A tyrosine on a strand of the target, a KOW domain-containing protein from Chitinophagaceae, meets both the first and third binding loops (CDR1 and CDR3) of the starting nanobody, offering a ring to lean on and a hydroxyl for hydrogen bonding. Every structure and every effect on binding described here comes from computation, not experiment.

Target: MKYEIGDKIIVLHSKEEGRVIDIINDQMVMIEVRGVRFPAYMDQIDFPYFTMFSQAPKPVPKKVIYR

Starting nanobody: QVQLQESGGGLVQAGGSLTLSCAVSGLTFSTYDMGWFRQAPGKEREFVAAIFPVGDYPYYTDSVKGRFTISRDNAKNTVFLQMNSLKPEDTAVYYCAASRTRDLIPFLRGRGVDYWGQGTQVTVSS

Residues are numbered sequentially along each chain, not by an antibody scheme. The tyrosine is the target's Tyr41, which shares its strand with Arg37, Phe38, Pro39 and Ala40. Nearby, the target presents nonpolar Ile24, Met28 and Met30, and its loops add polar His13, Gln27, Asp43 and Gln44. Each step mutates the incumbent, the best nanobody so far.

The first step is P53R in CDR2, where the proline only grazes the target's Tyr41. Built from the starting design, the variant is predicted to be the stronger binder, and it becomes the incumbent. The arginine hardly reaches Tyr41 either, but its neighbour Val54 now rests against that ring. The benefit may be indirect, with the loop settling differently once the proline is gone.

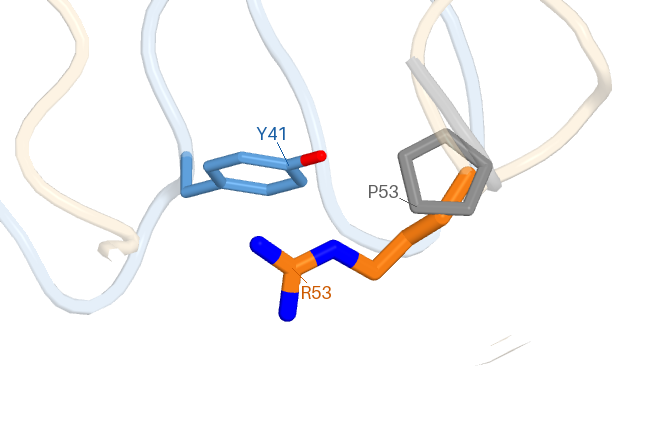
P53R is shown with the old side chain in gray, the new one in orange and the target's Tyr41 in blue. The close-ups each come from a single predicted structure, whose polar contacts are dashed; a bond that most other predictions lack is treated as absent in the text.

G112A adds a methyl group to a CDR3 position that has no lasting contact with the target. This binder should bind about as avidly as the incumbent, and the mutation is not kept. Ala112 also stays clear of the target, and a new contact between the binder's Leu108 and the target's Pro39 brings no evident benefit.

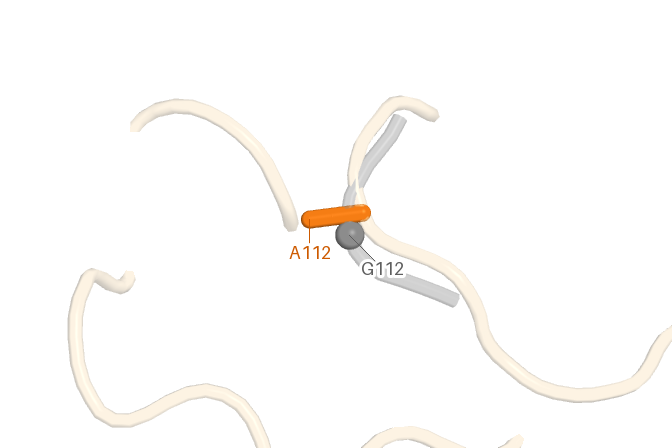
G112A is shown with no target residue near enough to draw.

R102N replaces a CDR3 arginine that forms a salt bridge with the target's Asp43, hydrogen-bonds to Gln27 and lies against Tyr41 and Gln44. Predicted engagement of the target wanes sharply, and the incumbent stays. No reliable bound arrangement emerges. Asparagine is short and neutral, so it probably cannot supply either the reach or the charge that this polar patch accommodates.

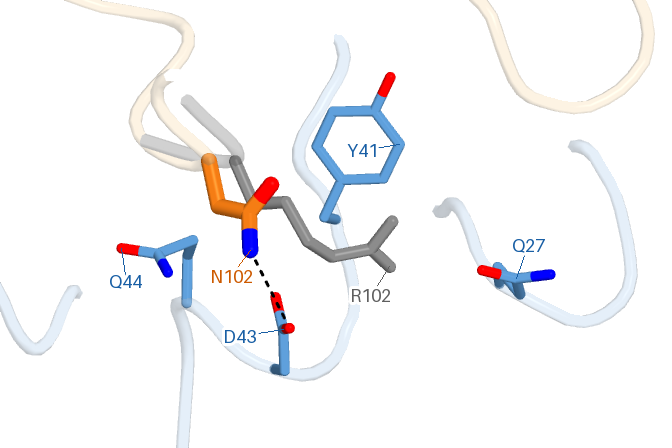
R102N is shown with the target's Gln27, Tyr41, Asp43 and Gln44.

The next step combines D33W, R102N and D103L. Asp33 in CDR1 hydrogen-bonds to the target's Tyr41, Arg102 pairs with its Asp43, and Asp103 in CDR3 hydrogen-bonds to its His13. The modelled interaction loses much of its strength against the incumbent, and the variant cannot be placed on the target with confidence. Since R102N is very damaging alone, the result says little about its companions.

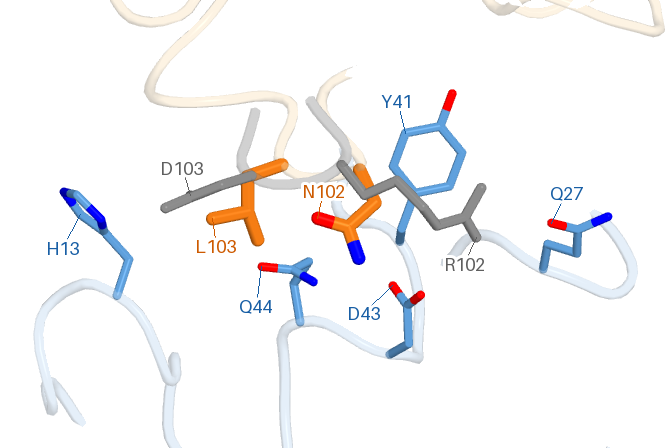
R102N and D103L are laid onto the earlier design's pose beside the target's His13, Gln27, Tyr41, Asp43 and Gln44.

S99T, L104V and G112A all fall in CDR3. Of the old residues, only Leu104 touches the target steadily, at Pro39 and Tyr41. The computed call is better, and all three mutations enter the incumbent. Val104 keeps the same partners, while Thr99 and Ala112 find none. The binder's Phe52 gains contact with Tyr41, although hydrogen bonds from the Val54 backbone to the target's Asn25 and from Asp103 to its His13 disappear. A closer fit around the tyrosine may outweigh those losses, but no single mutation can take the credit.

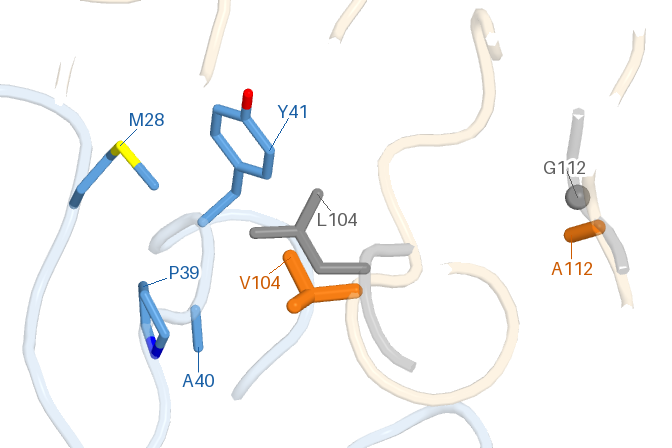
L104V and G112A are shown with the target's Met28, Pro39, Ala40 and Tyr41.

Y57M changes a CDR2 tyrosine that lies across the target's Ile24, Met30 and Pro39. Made from the new incumbent, the variant is predicted to be much the weaker binder. Methionine still reaches Ile24 and Pro39 but not Met30. A slender, flexible chain probably covers this nonpolar surface less well than a broad ring.

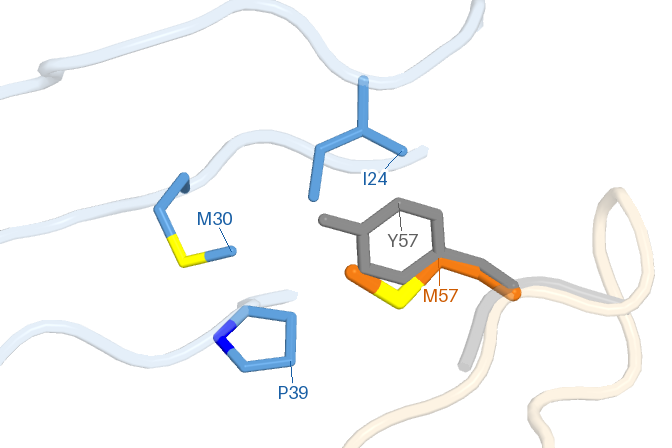
Y57M is shown with the target's Ile24, Met30 and Pro39.

D33Y, F52V and R102S alter all three loops. Asp33 hydrogen-bonds to the target's Tyr41, Phe52 in CDR2 sits against its Met28, Pro39 and Tyr41, and Arg102 bridges to its Asp43. The resulting binder should bind far less avidly than the incumbent. It yields no trustworthy model of the complex. The loss of the carboxylate, the ring or the positive charge could each contribute, and their effects cannot be separated here.

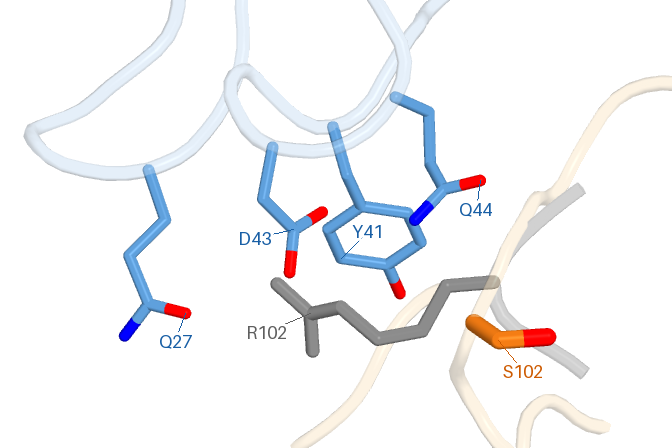
R102S is laid onto the earlier design's pose beside the target's Gln27, Tyr41, Asp43 and Gln44.

R53W places an indole where the incumbent's arginine just brushes the target's Tyr41. Modelled engagement falls steeply. The tryptophan makes only glancing contact with Gln27 and Tyr41, while the binder's Arg102 loses both its salt bridge to Asp43 and its hydrogen bond to Gln27. The bulky ring appears to disturb another loop's contacts, which shows how a residue at the margin can affect the core.

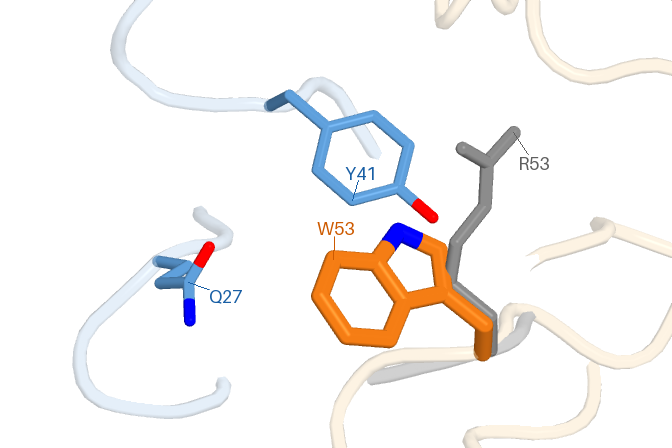
R53W is shown with the target's Gln27 and Tyr41.

R53S, V104T and I105L come together. Arg53 skims the target's Tyr41, Val104 rests on its Pro39 and Tyr41, and Ile105 in CDR3 meets its Phe38. The predicted interaction roughly keeps the strength of the incumbent, which stays in place. Ser53 remains marginal, Leu105 still meets Phe38, and Thr104 adds a hydrogen bond to the Pro39 backbone. The binder's Arg102, however, loses its bond to Gln27 and its close packing with Asp43, so gains and losses may cancel.

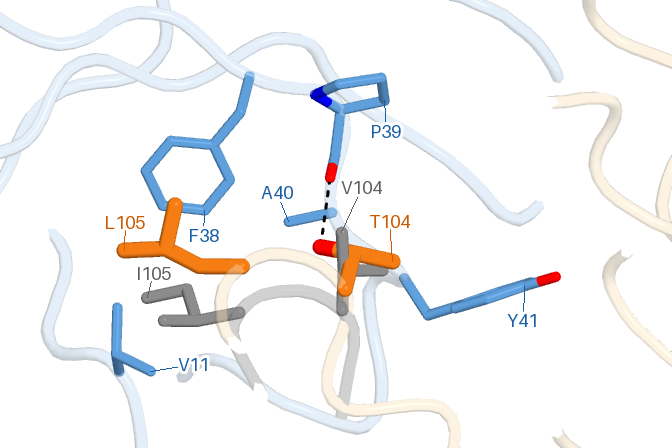
V104T and I105L are shown with the target's Val11, Phe38, Pro39, Ala40 and Tyr41.

R102P substitutes proline for the arginine that spans the target's Gln27, Tyr41, Asp43 and Gln44. The computed call is far worse. All that Pro102 offers is a backbone hydrogen bond to Gln44, and the binder's Ile105 picks up the target's Val11. Neither seems to repay the loss of the long, charged side chain.

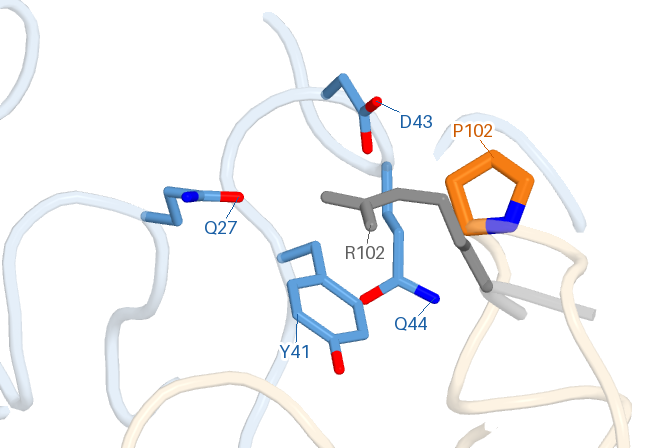
R102P is shown with the target's Gln27, Tyr41, Asp43 and Gln44.

D33N turns the CDR1 aspartate, which touches and hydrogen-bonds to the target's Tyr41, into its amide. The variant is expected to be a far weaker binder than the incumbent from which it is built, and its position on the target is uncertain. Because the side chains are almost equal in size, the carboxylate itself is implicated, perhaps as the better acceptor for the tyrosine hydroxyl.

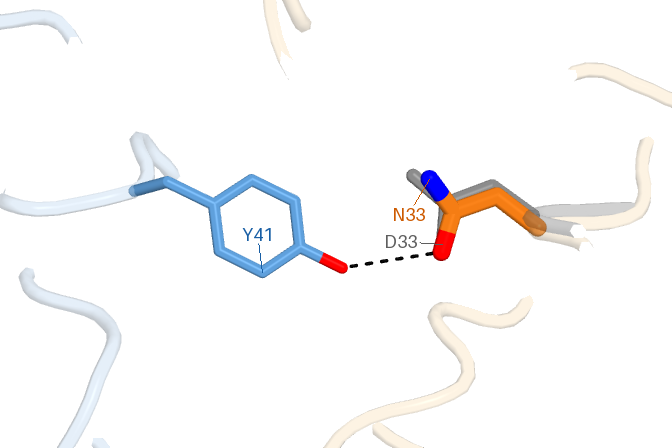
D33N is shown with the target's Tyr41.

P106R replaces a CDR3 proline that leans on the target's His13. This binder should bind about as avidly as the incumbent and is not carried forward. Arginine keeps the His13 contact, and the binder's Val54 regains its backbone hydrogen bond to the target's Asn25. That two such different residues serve alike suggests a tolerant position.

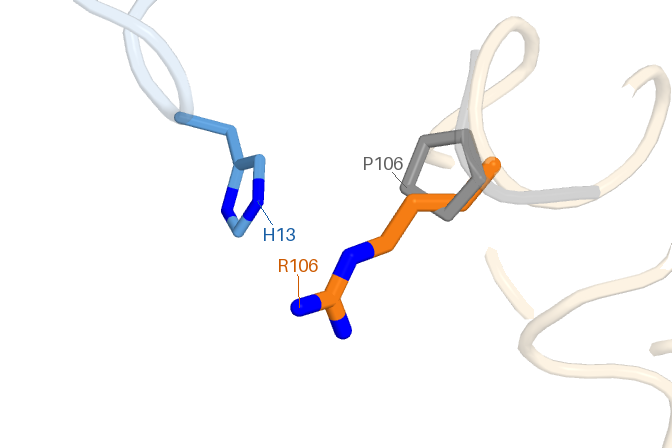
P106R is shown with the target's His13.

I105L is now tried alone, at the isoleucine that lies against the target's Phe38. Predicted engagement intensifies, and the variant becomes the incumbent. Leucine retains Phe38, and the binder's Tyr59 gains contact with the target's Met30. Moving the side chain's branch point may let the nonpolar surfaces seat better. The earlier tie that included I105L now suggests that R53S and V104T together carry a cost.

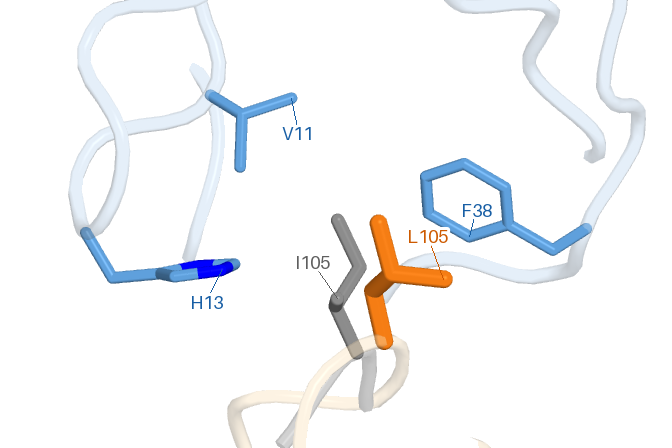
I105L is shown with the target's Val11, His13 and Phe38.

R53S, T99S and V104L shorten one side chain and restore two starting residues. Arg53 lies at the fringe of the target's Tyr41, Thr99 has no stable partner on the target, and Val104 touches its Pro39 and Tyr41. The modelled interaction loses a great deal of strength against the incumbent. Leu104 additionally reaches Ala40, but the binder's Phe52 parts from Tyr41 and its Tyr59 from Met30. The longer leucine may prop the surfaces apart, although either serine could share the blame.

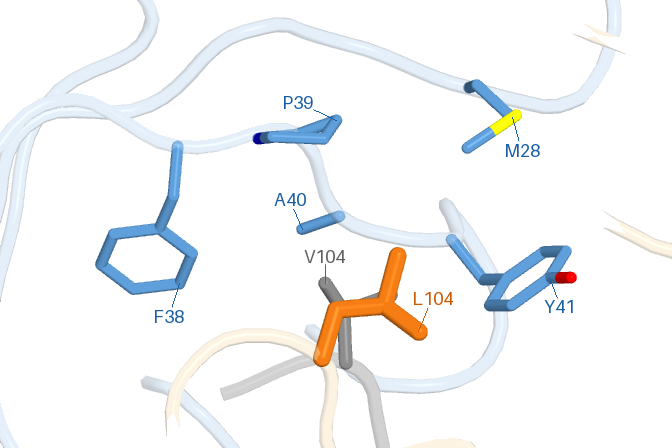
V104L is shown with the target's Met28, Phe38, Pro39, Ala40 and Tyr41.

R102Y puts an aromatic ring in place of the arginine that bonds to the target's Gln27 and Asp43 and lies along Tyr41 and Gln44. The computed call is worse. Tyrosine preserves the contacts with Tyr41 and Gln44 but neither polar bond. The drop is smaller than those seen with asparagine or proline, which suggests that arginine contributes through its bulk as well as its charge.

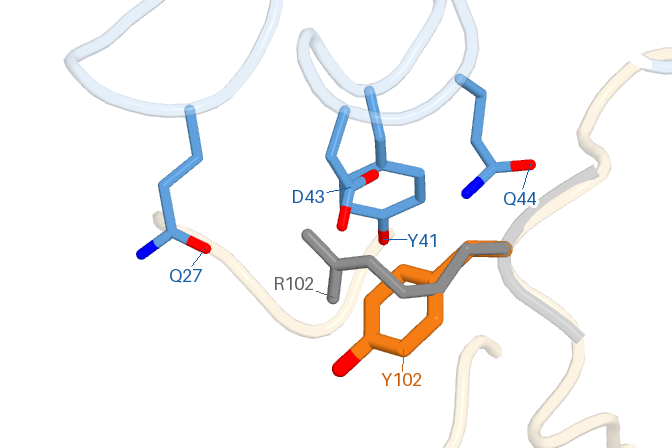
R102Y is shown with the target's Gln27, Tyr41, Asp43 and Gln44.

R53T, Y57R and Y59P all lie in CDR2. Arg53 grazes the target's Tyr41, and Tyr57 covers its Ile24 and Pro39. Tyr59 lies against the target's Met30, Phe38 and Pro39 and hydrogen-bonds to the backbone of Arg37. This binder should bind much less avidly than the incumbent, and no dependable complex is obtained. Removing both rings probably uncovers the nonpolar patch, and proline may distort the backbone, but the causes are not isolated.

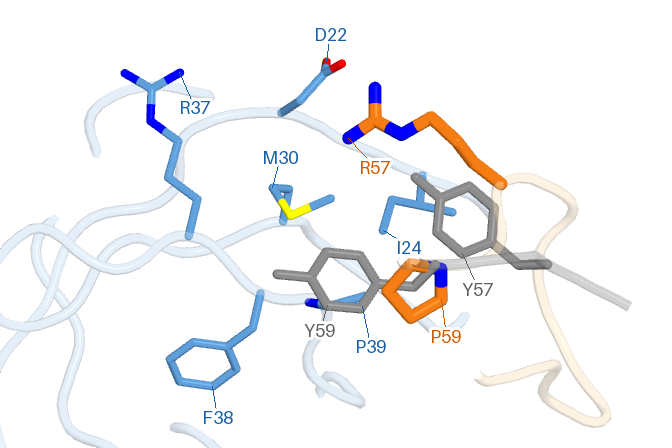
Y59P and Y57R are laid onto the earlier design's pose beside the target's Asp22, Ile24, Met30, Arg37, Phe38 and Pro39.

F52I, Y57V and L105A introduce smaller aliphatic side chains. Phe52 touches the target's Met28, Pro39 and Tyr41, Tyr57 its Ile24 and Pro39, and Leu105 its Phe38. Engagement is predicted to wane greatly, and the variant has no well-defined placement. All the replacements are nonpolar, so hydrophobic character alone seems insufficient without the size and shape to fill the interface.

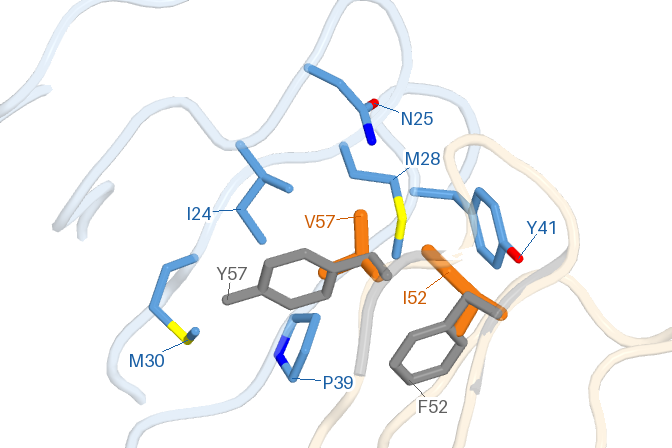
Y57V and F52I are laid onto the earlier design's pose beside the target's Ile24, Asn25, Met28, Met30, Pro39 and Tyr41.

L105F enlarges the leucine that rests on the target's Phe38. The computed interaction keeps about the strength of the incumbent, so leucine stays. Phenylalanine meets the same partner and gains no other. There appears to be room for a ring here, but no reward for it.

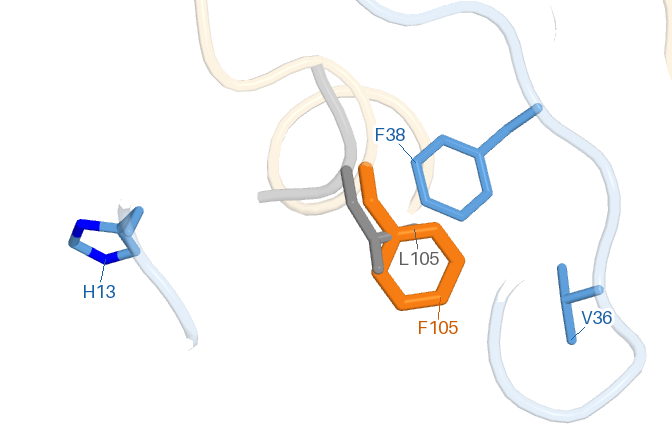
L105F is shown with the target's His13, Val36 and Phe38.

Y57M is tried in the incumbent that carries Leu105, where the tyrosine touches the target's Ile24 and Pro39. The variant is predicted to be by far the weaker binder. Methionine reaches both residues, but the nanobody shifts on the target. The contacts alone do not explain the loss; a rigid ring may help to hold the binder's orientation.

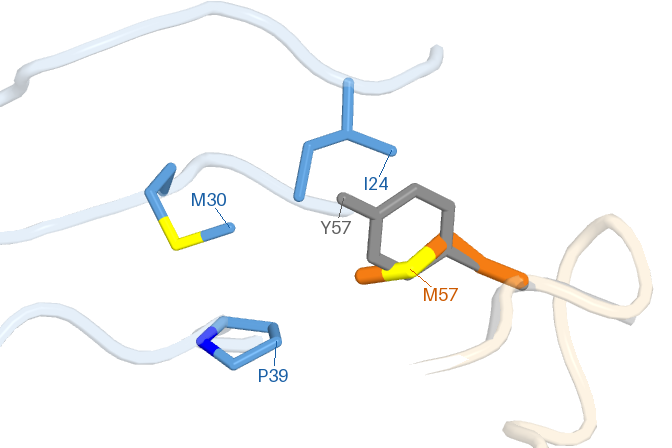
Y57M is shown with the target's Ile24, Met30 and Pro39.

The best design overall carries P53R, S99T, L104V, I105L and G112A. It is predicted to bind far better than the starting nanobody, and its interface is modelled with confidence.

Final nanobody: QVQLQESGGGLVQAGGSLTLSCAVSGLTFSTYDMGWFRQAPGKEREFVAAIFRVGDYPYYTDSVKGRFTISRDNAKNTVFLQMNSLKPEDTAVYYCAATRTRDVLPFLRGRAVDYWGQGTQVTVSS

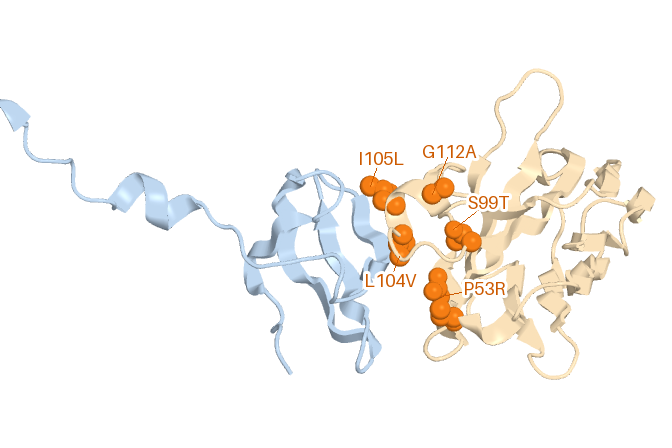
The whole final complex is shown with the target in pale blue, the binder in pale orange and the side chains that differ from the start as orange spheres.

The predictions favor a binder that surrounds the target's Tyr41 and Pro39 with well-fitted side chains and supports them with specific polar bonds. On the binder, position 33 calls for aspartate to hydrogen-bond with Tyr41, and position 102 for arginine to lie along that ring and reach Asp43 and Gln27. Aromatic residues at 52, 57 and 59 cover the target's nonpolar surface of Ile24, Met28, Met30, Phe38 and Pro39. The evidence is direct for Tyr57, whereas Phe52 and Tyr59 are changed only in combinations.

Against the target's Phe38, position 105 does better with leucine than with isoleucine, and about equally well with phenylalanine. Arginine is preferred to proline at 53. Valine at 104 is favored as part of a set with Thr99 and Ala112, while position 106 accepts proline or arginine. The changes to avoid are neutralizing Asp33 or Arg102, placing tryptophan at 53, and trading the CDR2 rings for smaller or more flexible side chains.